Scientist: The target is the ribonuclease P protein component from Candidatus Shapirobacteria: MLKKINRISREVEIKEVLKDGRYLHDEFWMRKWINLPPRPAGEASLFDKRDTVRKFLVIVSKKVAKLAVDRNRMKRLAYEVIRKNLEKLPEGIRMVLVIKKPYEKIGNEIISGL

The starting design is an 80-residue minibinder: SEAEYRRRMKAAIAEQPAIFEDPVEDFPEISEKTLNRLRREMAERLLAVKKNGGTEEDLFNVNLHYIAQLYKVREELAAQ

Predicted complex (target, then binder):
Amino acid sequence: MLKKINRISREVEIKEVLKDGRYLHDEFWMRKWINLPPRPAGEASLFDKRDTVRKFLVIVSKKVAKLAVDRNRMKRLAYEVIRKNLEKLPEGIRMVLVIKKPYEKIGNEIISGL
Amino acid sequence: SEAEYRRRMKAAIAEQPAIFEDPVEDFPEISEKTLNRLRREMAERLLAVKKNGGTEEDLFNVNLHYIAQLYKVREELAAQ
């Protein structure tokens, strides 16, 4: 399961995605994401307070599945795909993924092209 | 009238594509009064986007802004 440190949990993290994020969608999902610049090295890092840990948010609407257990299952499936591939994803990525239809088998397509 | 306004907002929410997301179960600490205010603001923005011929991404951005506001309220409550 994807650790909480890798989950979006603050307004500012979502606003980063909103401001300049790229958008892509298909029949089952939508995503918006941004890649934060890498932190500077050495003494310059003292002046850069940005958190560049990879962070993700997965959202499943009540319109997709009535029961919370089913929505939570879809969330867990998506987060597991992200977790298994985390080190392959760009450092500093922030992404919001929305599952927009019932989606039983969630695979690597949700992170394709990142 | 207030009743007509409410009907239009409910209709706008009901007509949303699957990208209109409301993860309210993840924010049990937020009062119903606050949630209803945020939902009305989102519904107004969604209606404006639809009237002006906005894109699916524009609708997604309105929804994502609403989600950001949920996190903002959570942060404000935690700071009390």

Where do they meet?

Colleague: Binder helix 3 lies across the target's helical Ile14 and Leu18 and a sheet bearing Tyr23, Met30, Lys32, Ile59, Val96 and Val98. Acidic side chains on binder helix 1 reach the target's Ser61, Arg71 and Lys75. Every structure and outcome here is a computed prediction, with no assay behind it.

Scientist: The reference is the best design so far, initially the starting one. How does the binder substitution p.Ile67Thr fare?

Colleague: It is about as likely to bind, by the model. On helix 3, isoleucine rests against target Ile59, whereas the smaller, more polar threonine only grazes target Ile14, Leu57 and Ile59. That packing seems dispensable, and the reference stays.

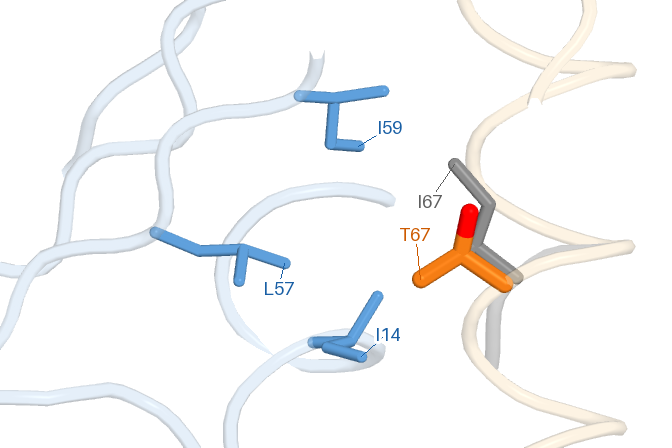
The p.Ile67Thr site, with the old side chain gray, the new one orange, and target Ile14, Leu57 and Ile59 blue. In every panel, a dashed line is a polar contact in that particular model; the description keeps to bonds found in a majority of the models.

Scientist: What about p.Glu21Lys + p.Glu57Asp?

Colleague: The model makes that less likely to bind, so it is dropped. Binder Glu21 hydrogen-bonds to target Ser61 and touches Val98, but lysine finds no lasting partner. At binder position 57, the shorter aspartate trades a salt bridge with target Lys32 for a hydrogen bond to His25. Adding positive charge near a basic surface may hurt, though the two effects cannot be separated.

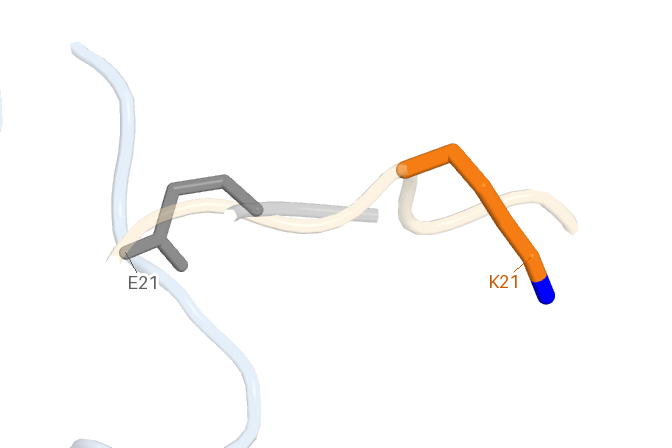
The p.Glu21Lys site, with the old binder overlaid on the new pose.

Scientist: And p.Glu25Asp?

Colleague: Predicted binding is essentially unchanged, as is the reference. Either acid on helix 1 forms a salt bridge with target Arg71, so this pairing apparently tolerates a shorter reach.

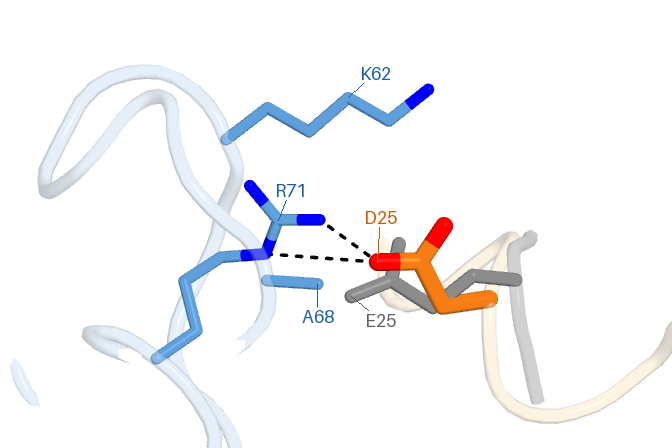
The p.Glu25Asp site beside target Lys62, Ala68 and Arg71.

Scientist: What happens with p.Leu64Asn?

Colleague: Binding becomes far less likely in the model, and leucine stays. From the middle of helix 3, it nestles against target Ile14, Leu18 and Val96. With asparagine, the binder cannot be placed reliably. Presumably a polar amide pays to shed water and gets little back from this greasy patch.

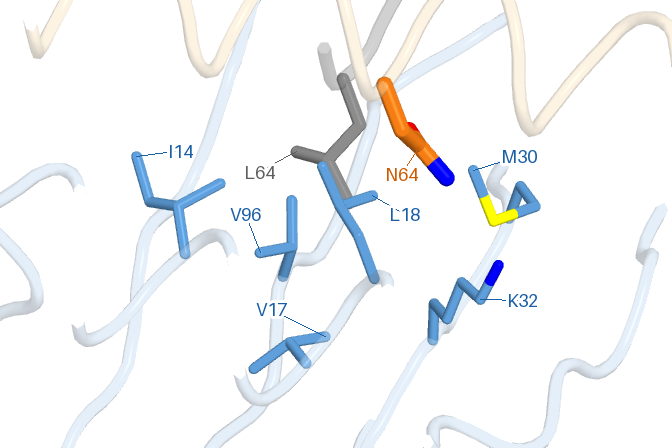
The p.Leu64Asn site among target Ile14, Val17, Leu18, Met30, Lys32 and Val96.

Scientist: How does the round with p.Pro17Leu + p.Tyr71Phe go?

Colleague: This design is more likely to bind, by the model, and becomes the reference. On helix 1, Leu17 brushes target Lys62, where proline has no stable contact. On helix 3, Phe71 keeps tyrosine's contacts with target Ser9, Arg10, Glu11 and Ile14, exchanging Leu57 for Ile8.

The binder also shifts. Its Ile19 backbone replaces its Glu21 in hydrogen-bonding to target Ser61, and its Phe20 meets target Met30 and Val98. Proline restricts the backbone, so removing it may let helix 1 resettle, but this round isolates neither substitution.

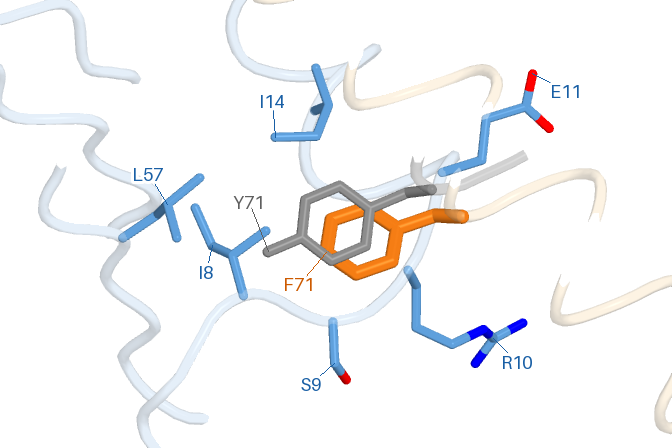
The p.Tyr71Phe site with target Ile8, Ser9, Arg10, Glu11, Ile14 and Leu57.

Scientist: What of p.Ile19Glu + p.Phe60His?

Colleague: The pair is predicted to be less likely to bind and is set aside. Binder Phe60 spreads over target Tyr23, Met30, Arg31, Lys32, Val96 and Val98, while histidine retains only Tyr23 and Met30. The backbone hydrogen bond from binder position 19 moves from target Ser61 to Lys63, and binder Phe20 leaves the sheet. Poorer hydrophobic coverage is a plausible cause, from either substitution or both.

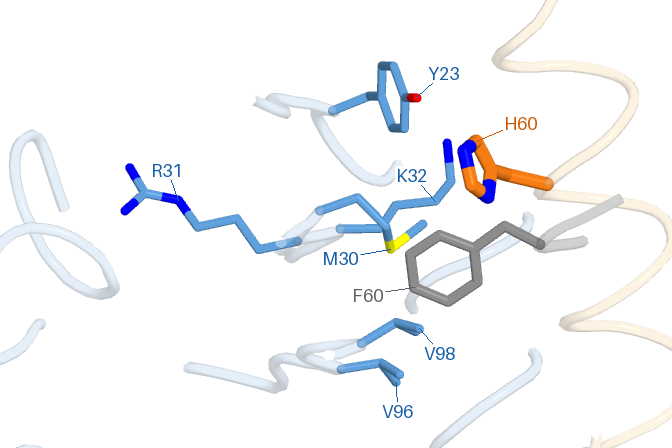
The p.Phe60His site over target Tyr23, Met30, Arg31, Lys32, Val96 and Val98.

Scientist: And p.Leu17Lys + p.Phe71Tyr?

Colleague: The modelled likelihood of binding holds level, so the reference stands. Binder Lys17 skims target Ser61 instead of Lys62, and the restored tyrosine loses target Ile8. Since tyrosine returns without evident cost, the earlier gain probably owes more to removing proline.

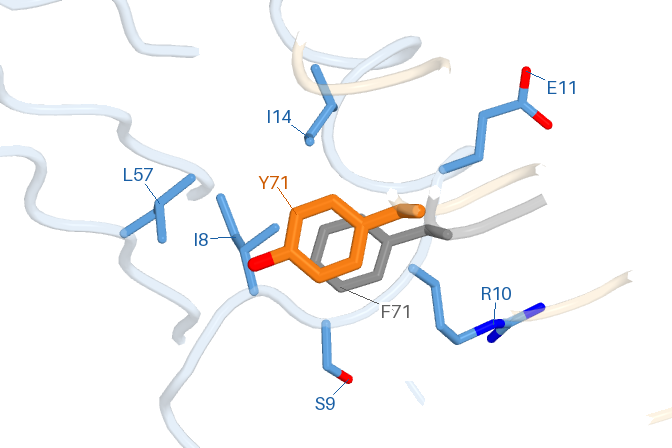
The p.Phe71Tyr site near target Ile8, Ser9, Arg10, Glu11 and Ile14.

Scientist: What does p.Phe60Met do?

Colleague: It leaves the design about as likely to bind in the model, and is not adopted. Methionine covers the same target sheet residues as phenylalanine, suggesting that nonpolar bulk matters here more than an aromatic ring.

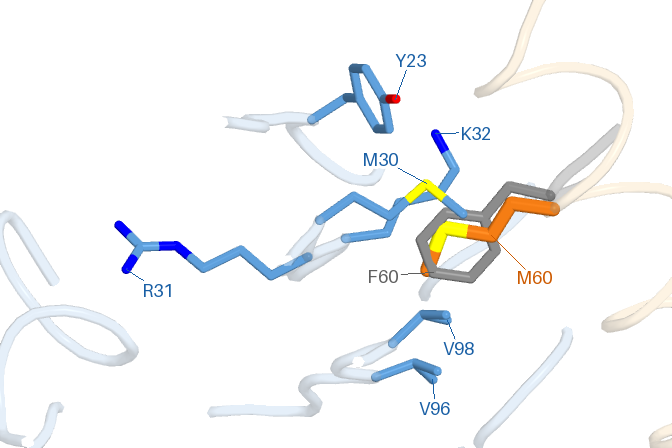
The p.Phe60Met site facing target Tyr23, Met30, Arg31, Lys32, Val96 and Val98.

Scientist: How about p.Phe71His?

Colleague: There is no real change in predicted binding, and phenylalanine remains. Histidine gives up target Ile8, keeps the other neighbours and hydrogen-bonds to the backbone of target Ser9. This partly polar spot seems to accept several kinds of ring.

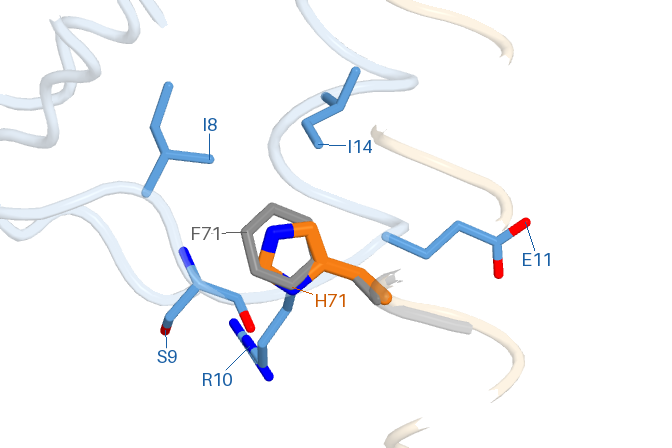
The p.Phe71His site with target Ile8, Ser9, Arg10, Glu11 and Ile14.

Scientist: And p.Pro23Val?

Colleague: By the model, binding is more likely, and this becomes the reference. Proline at this helix 1 position makes no persistent contact, whereas valine sits against target Ile59. Binder Glu15 now hydrogen-bonds to target Ser61, and binder Ala18 bonds backbone to backbone with target Lys62 and touches Lys63. Meanwhile the binder's Ile19 loses its hydrogen bond and its Phe20 leaves target Met30 and Val98. The benefit could come from the new hydrophobic contact, a less constrained backbone, or both.

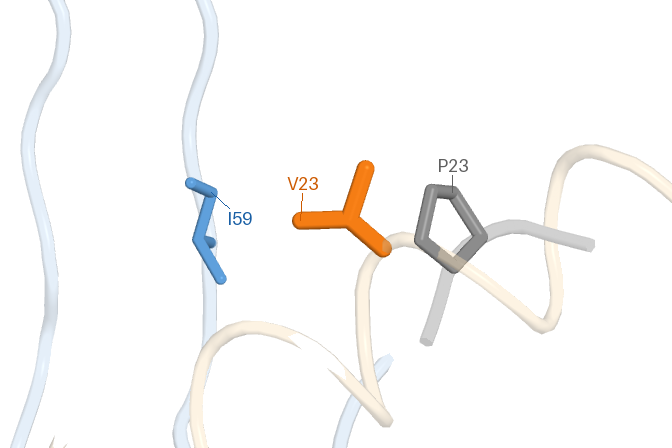
The p.Pro23Val site next to target Ile59.

Scientist: What comes of p.Glu75Val?

Colleague: The predicted chance of binding barely moves, and the reference is kept. On helix 3, Glu75 hydrogen-bonds to the backbone of target Glu11 while sitting near its negative charge. Valine removes both the bond and the repulsion, which may cancel out.

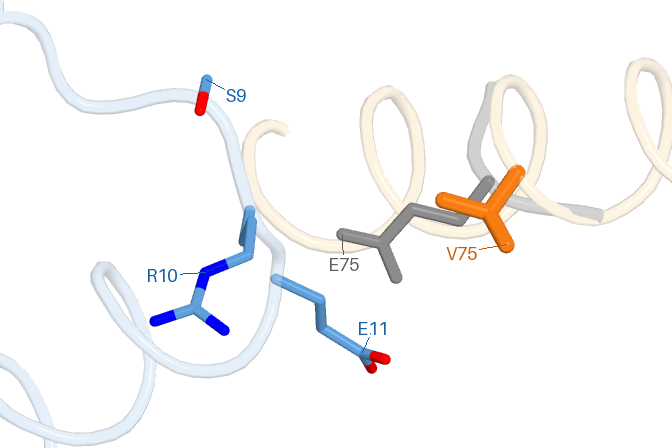
The p.Glu75Val site by target Ser9, Arg10 and Glu11.

Scientist: And the round with p.Ala14Lys + p.Ser31Asp?

Colleague: It is about equally likely to bind, by the model, so neither is kept. Binder position 14 only grazes target Lys63 with either side chain, and position 31, in a binder loop, has no regular partner before or after. Both look peripheral.

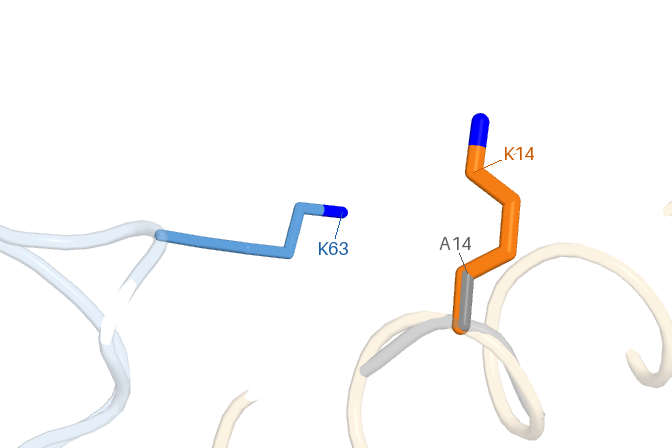
The p.Ala14Lys site near target Lys63.

Scientist: How does p.Glu21Asp + p.Glu57Tyr compare?

Colleague: Predicted binding is on a par with the reference, which stays. Either acid at binder position 21 leans on target Lys62. Binder Tyr57 keeps contact with target Tyr23 and replaces the salt bridge to Lys32 with packing and a hydrogen bond, so a negative charge appears optional there.

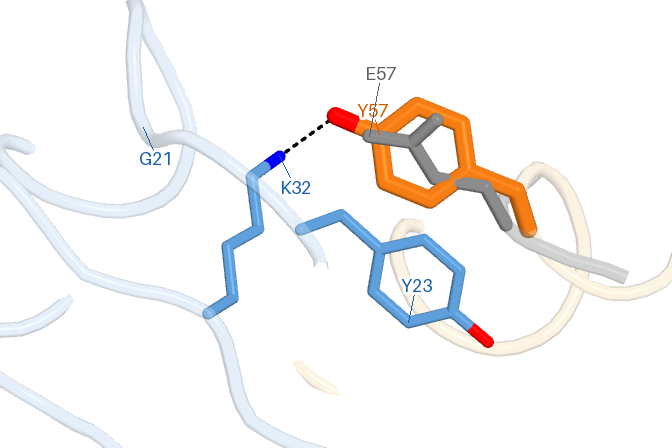
The p.Glu57Tyr site with target Gly21, Tyr23 and Lys32.

Scientist: What about p.Ala18Glu + p.Phe71Tyr?

Colleague: The model finds it roughly as likely to bind, and it is not carried forward. Binder Glu18 preserves the backbone bond to target Lys62 and adds packing against it, while tyrosine again loses target Ile8.

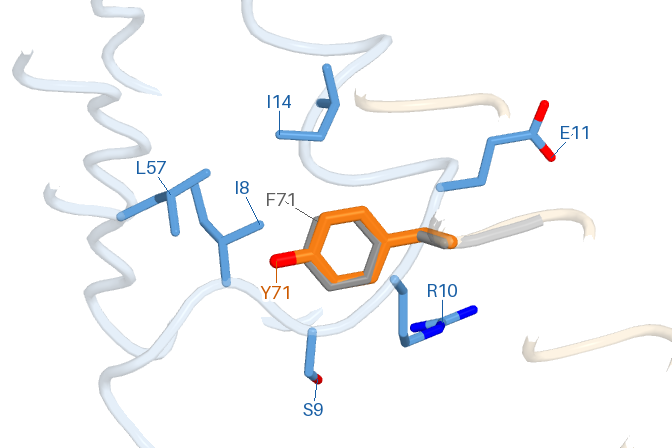
The p.Phe71Tyr site alongside target Ile8, Ser9, Arg10, Glu11, Ile14 and Leu57.

Scientist: And p.Glu15Pro + p.Gln69Arg?

Colleague: That makes little difference to predicted binding, so the reference holds. Binder Pro15 exchanges glutamate's hydrogen bond to target Ser61 for contact with Lys63. On helix 3, Arg69 loses glutamine's faint touch on target Glu11. Proline is evidently tolerable at some places in helix 1.

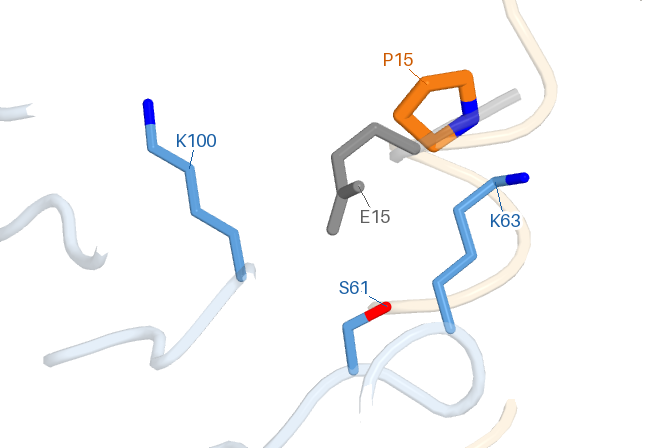
The p.Glu15Pro site with target Ser61, Lys63 and Lys100.

Scientist: What does p.Ala18Glu do alone?

Colleague: Binding is about as likely as before, by the model, and alanine stays. Glutamate adds contact with target Lys62 but forms no salt bridge with it or Lys63. The backbone hydrogen bond is available to either residue, which may explain the tie.

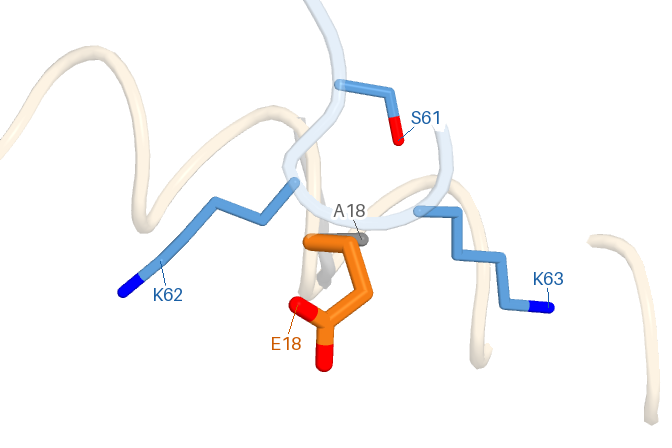
The p.Ala18Glu site beside target Ser61, Lys62 and Lys63.

Scientist: How about p.Ala14Ile + p.Glu21Asn?

Colleague: The computed likelihood of binding is much the same, and neither is retained. Binder Ile14, like alanine, hardly reaches target Lys63, and binder Asn21 touches target Lys62 more lightly than glutamate does. In this pose, position 21 seems not to need its charge.

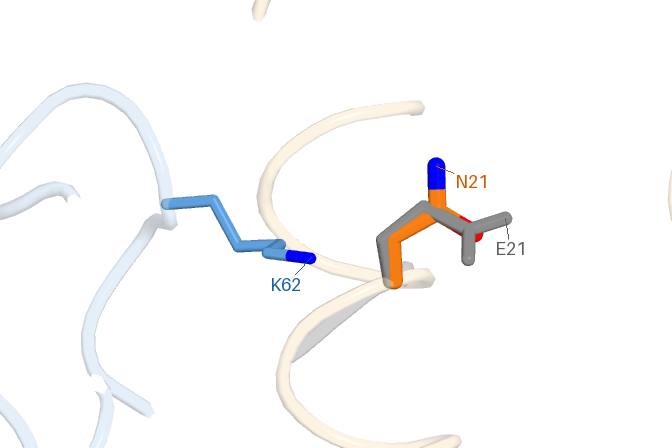
The p.Glu21Asn site near target Lys62.

Scientist: And p.Glu57Lys + p.Leu64Asn?

Colleague: That design is far less likely to bind, by the model, and is discarded. Binder Lys57 loses target Tyr23 and the salt bridge to Lys32. Binder Asn64 keeps target Leu18 but loses Ile14, Lys32 and Val96. The binder shifts, breaking the hydrogen bonds from its Glu15 and Ala18. Asparagine alone is very damaging in the earlier round and could account for this. Repulsion from target Lys32 may add to it, but that is not isolated.

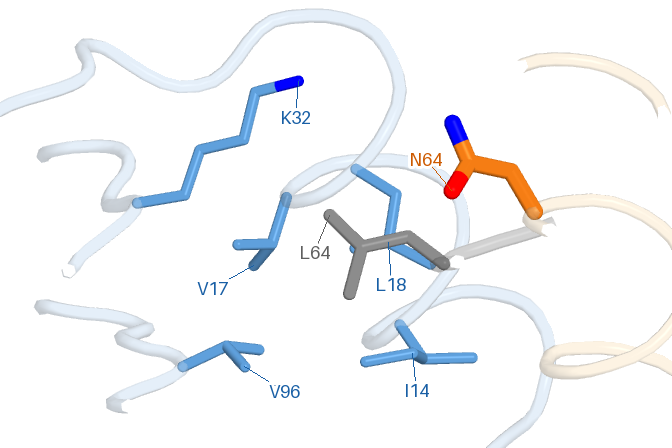
The p.Leu64Asn site amid target Ile14, Val17, Leu18, Lys32 and Val96.

Scientist: Which design is best overall?

Colleague: The one carrying p.Pro17Leu + p.Pro23Val + p.Tyr71Phe. By the model, it is far more likely to bind than the start, and its interface is predicted with confidence. Its sequence is: SEAEYRRRMKAAIAEQLAIFEDVVEDFPEISEKTLNRLRREMAERLLAVKKNGGTEEDLFNVNLHYIAQLFKVREELAAQ

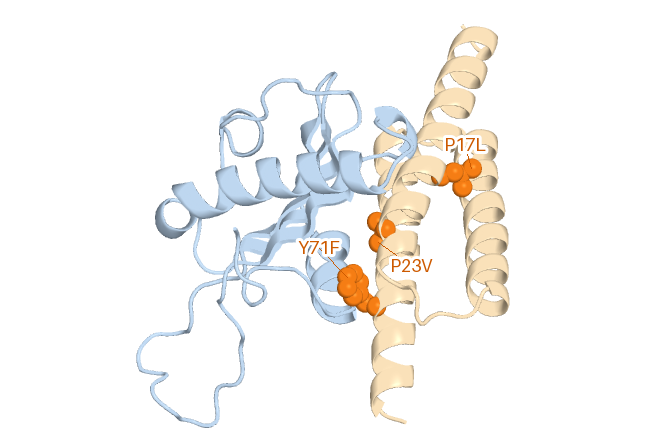
The whole final complex, target pale blue and binder pale orange, with the side chains from p.Pro17Leu + p.Pro23Val + p.Tyr71Phe as orange spheres.

Scientist: So what does this target want from a binder?

Colleague: The predictions favor a hydrophobic centre on helix 3, with leucine at 64 against target Ile14, Leu18 and Val96, and phenylalanine or methionine at 60 across the sheet. Binder position 71 accepts phenylalanine, tyrosine or histidine beside target Ser9 and Arg10. Position 57 suits a side chain that engages both target Tyr23 and Lys32, as glutamate and tyrosine do.

On helix 1, they favor valine at 23 against target Ile59 and probably something other than proline at 17. In the resulting pose, the binder's Ala18 backbone pairs with target Lys62, and its acidic Asp22, Glu25 and Asp26 meet the basic patch of target Lys62, Arg71 and Lys75. Binder positions 14, 18, 67 and 75 tolerate the alternatives tried.

Above all, the predictions argue against a polar residue like asparagine at 64. Lysine at 21 or 57, aspartate at 57, glutamate at 19 and histidine at 60 also warrant caution, although each appears only alongside another substitution.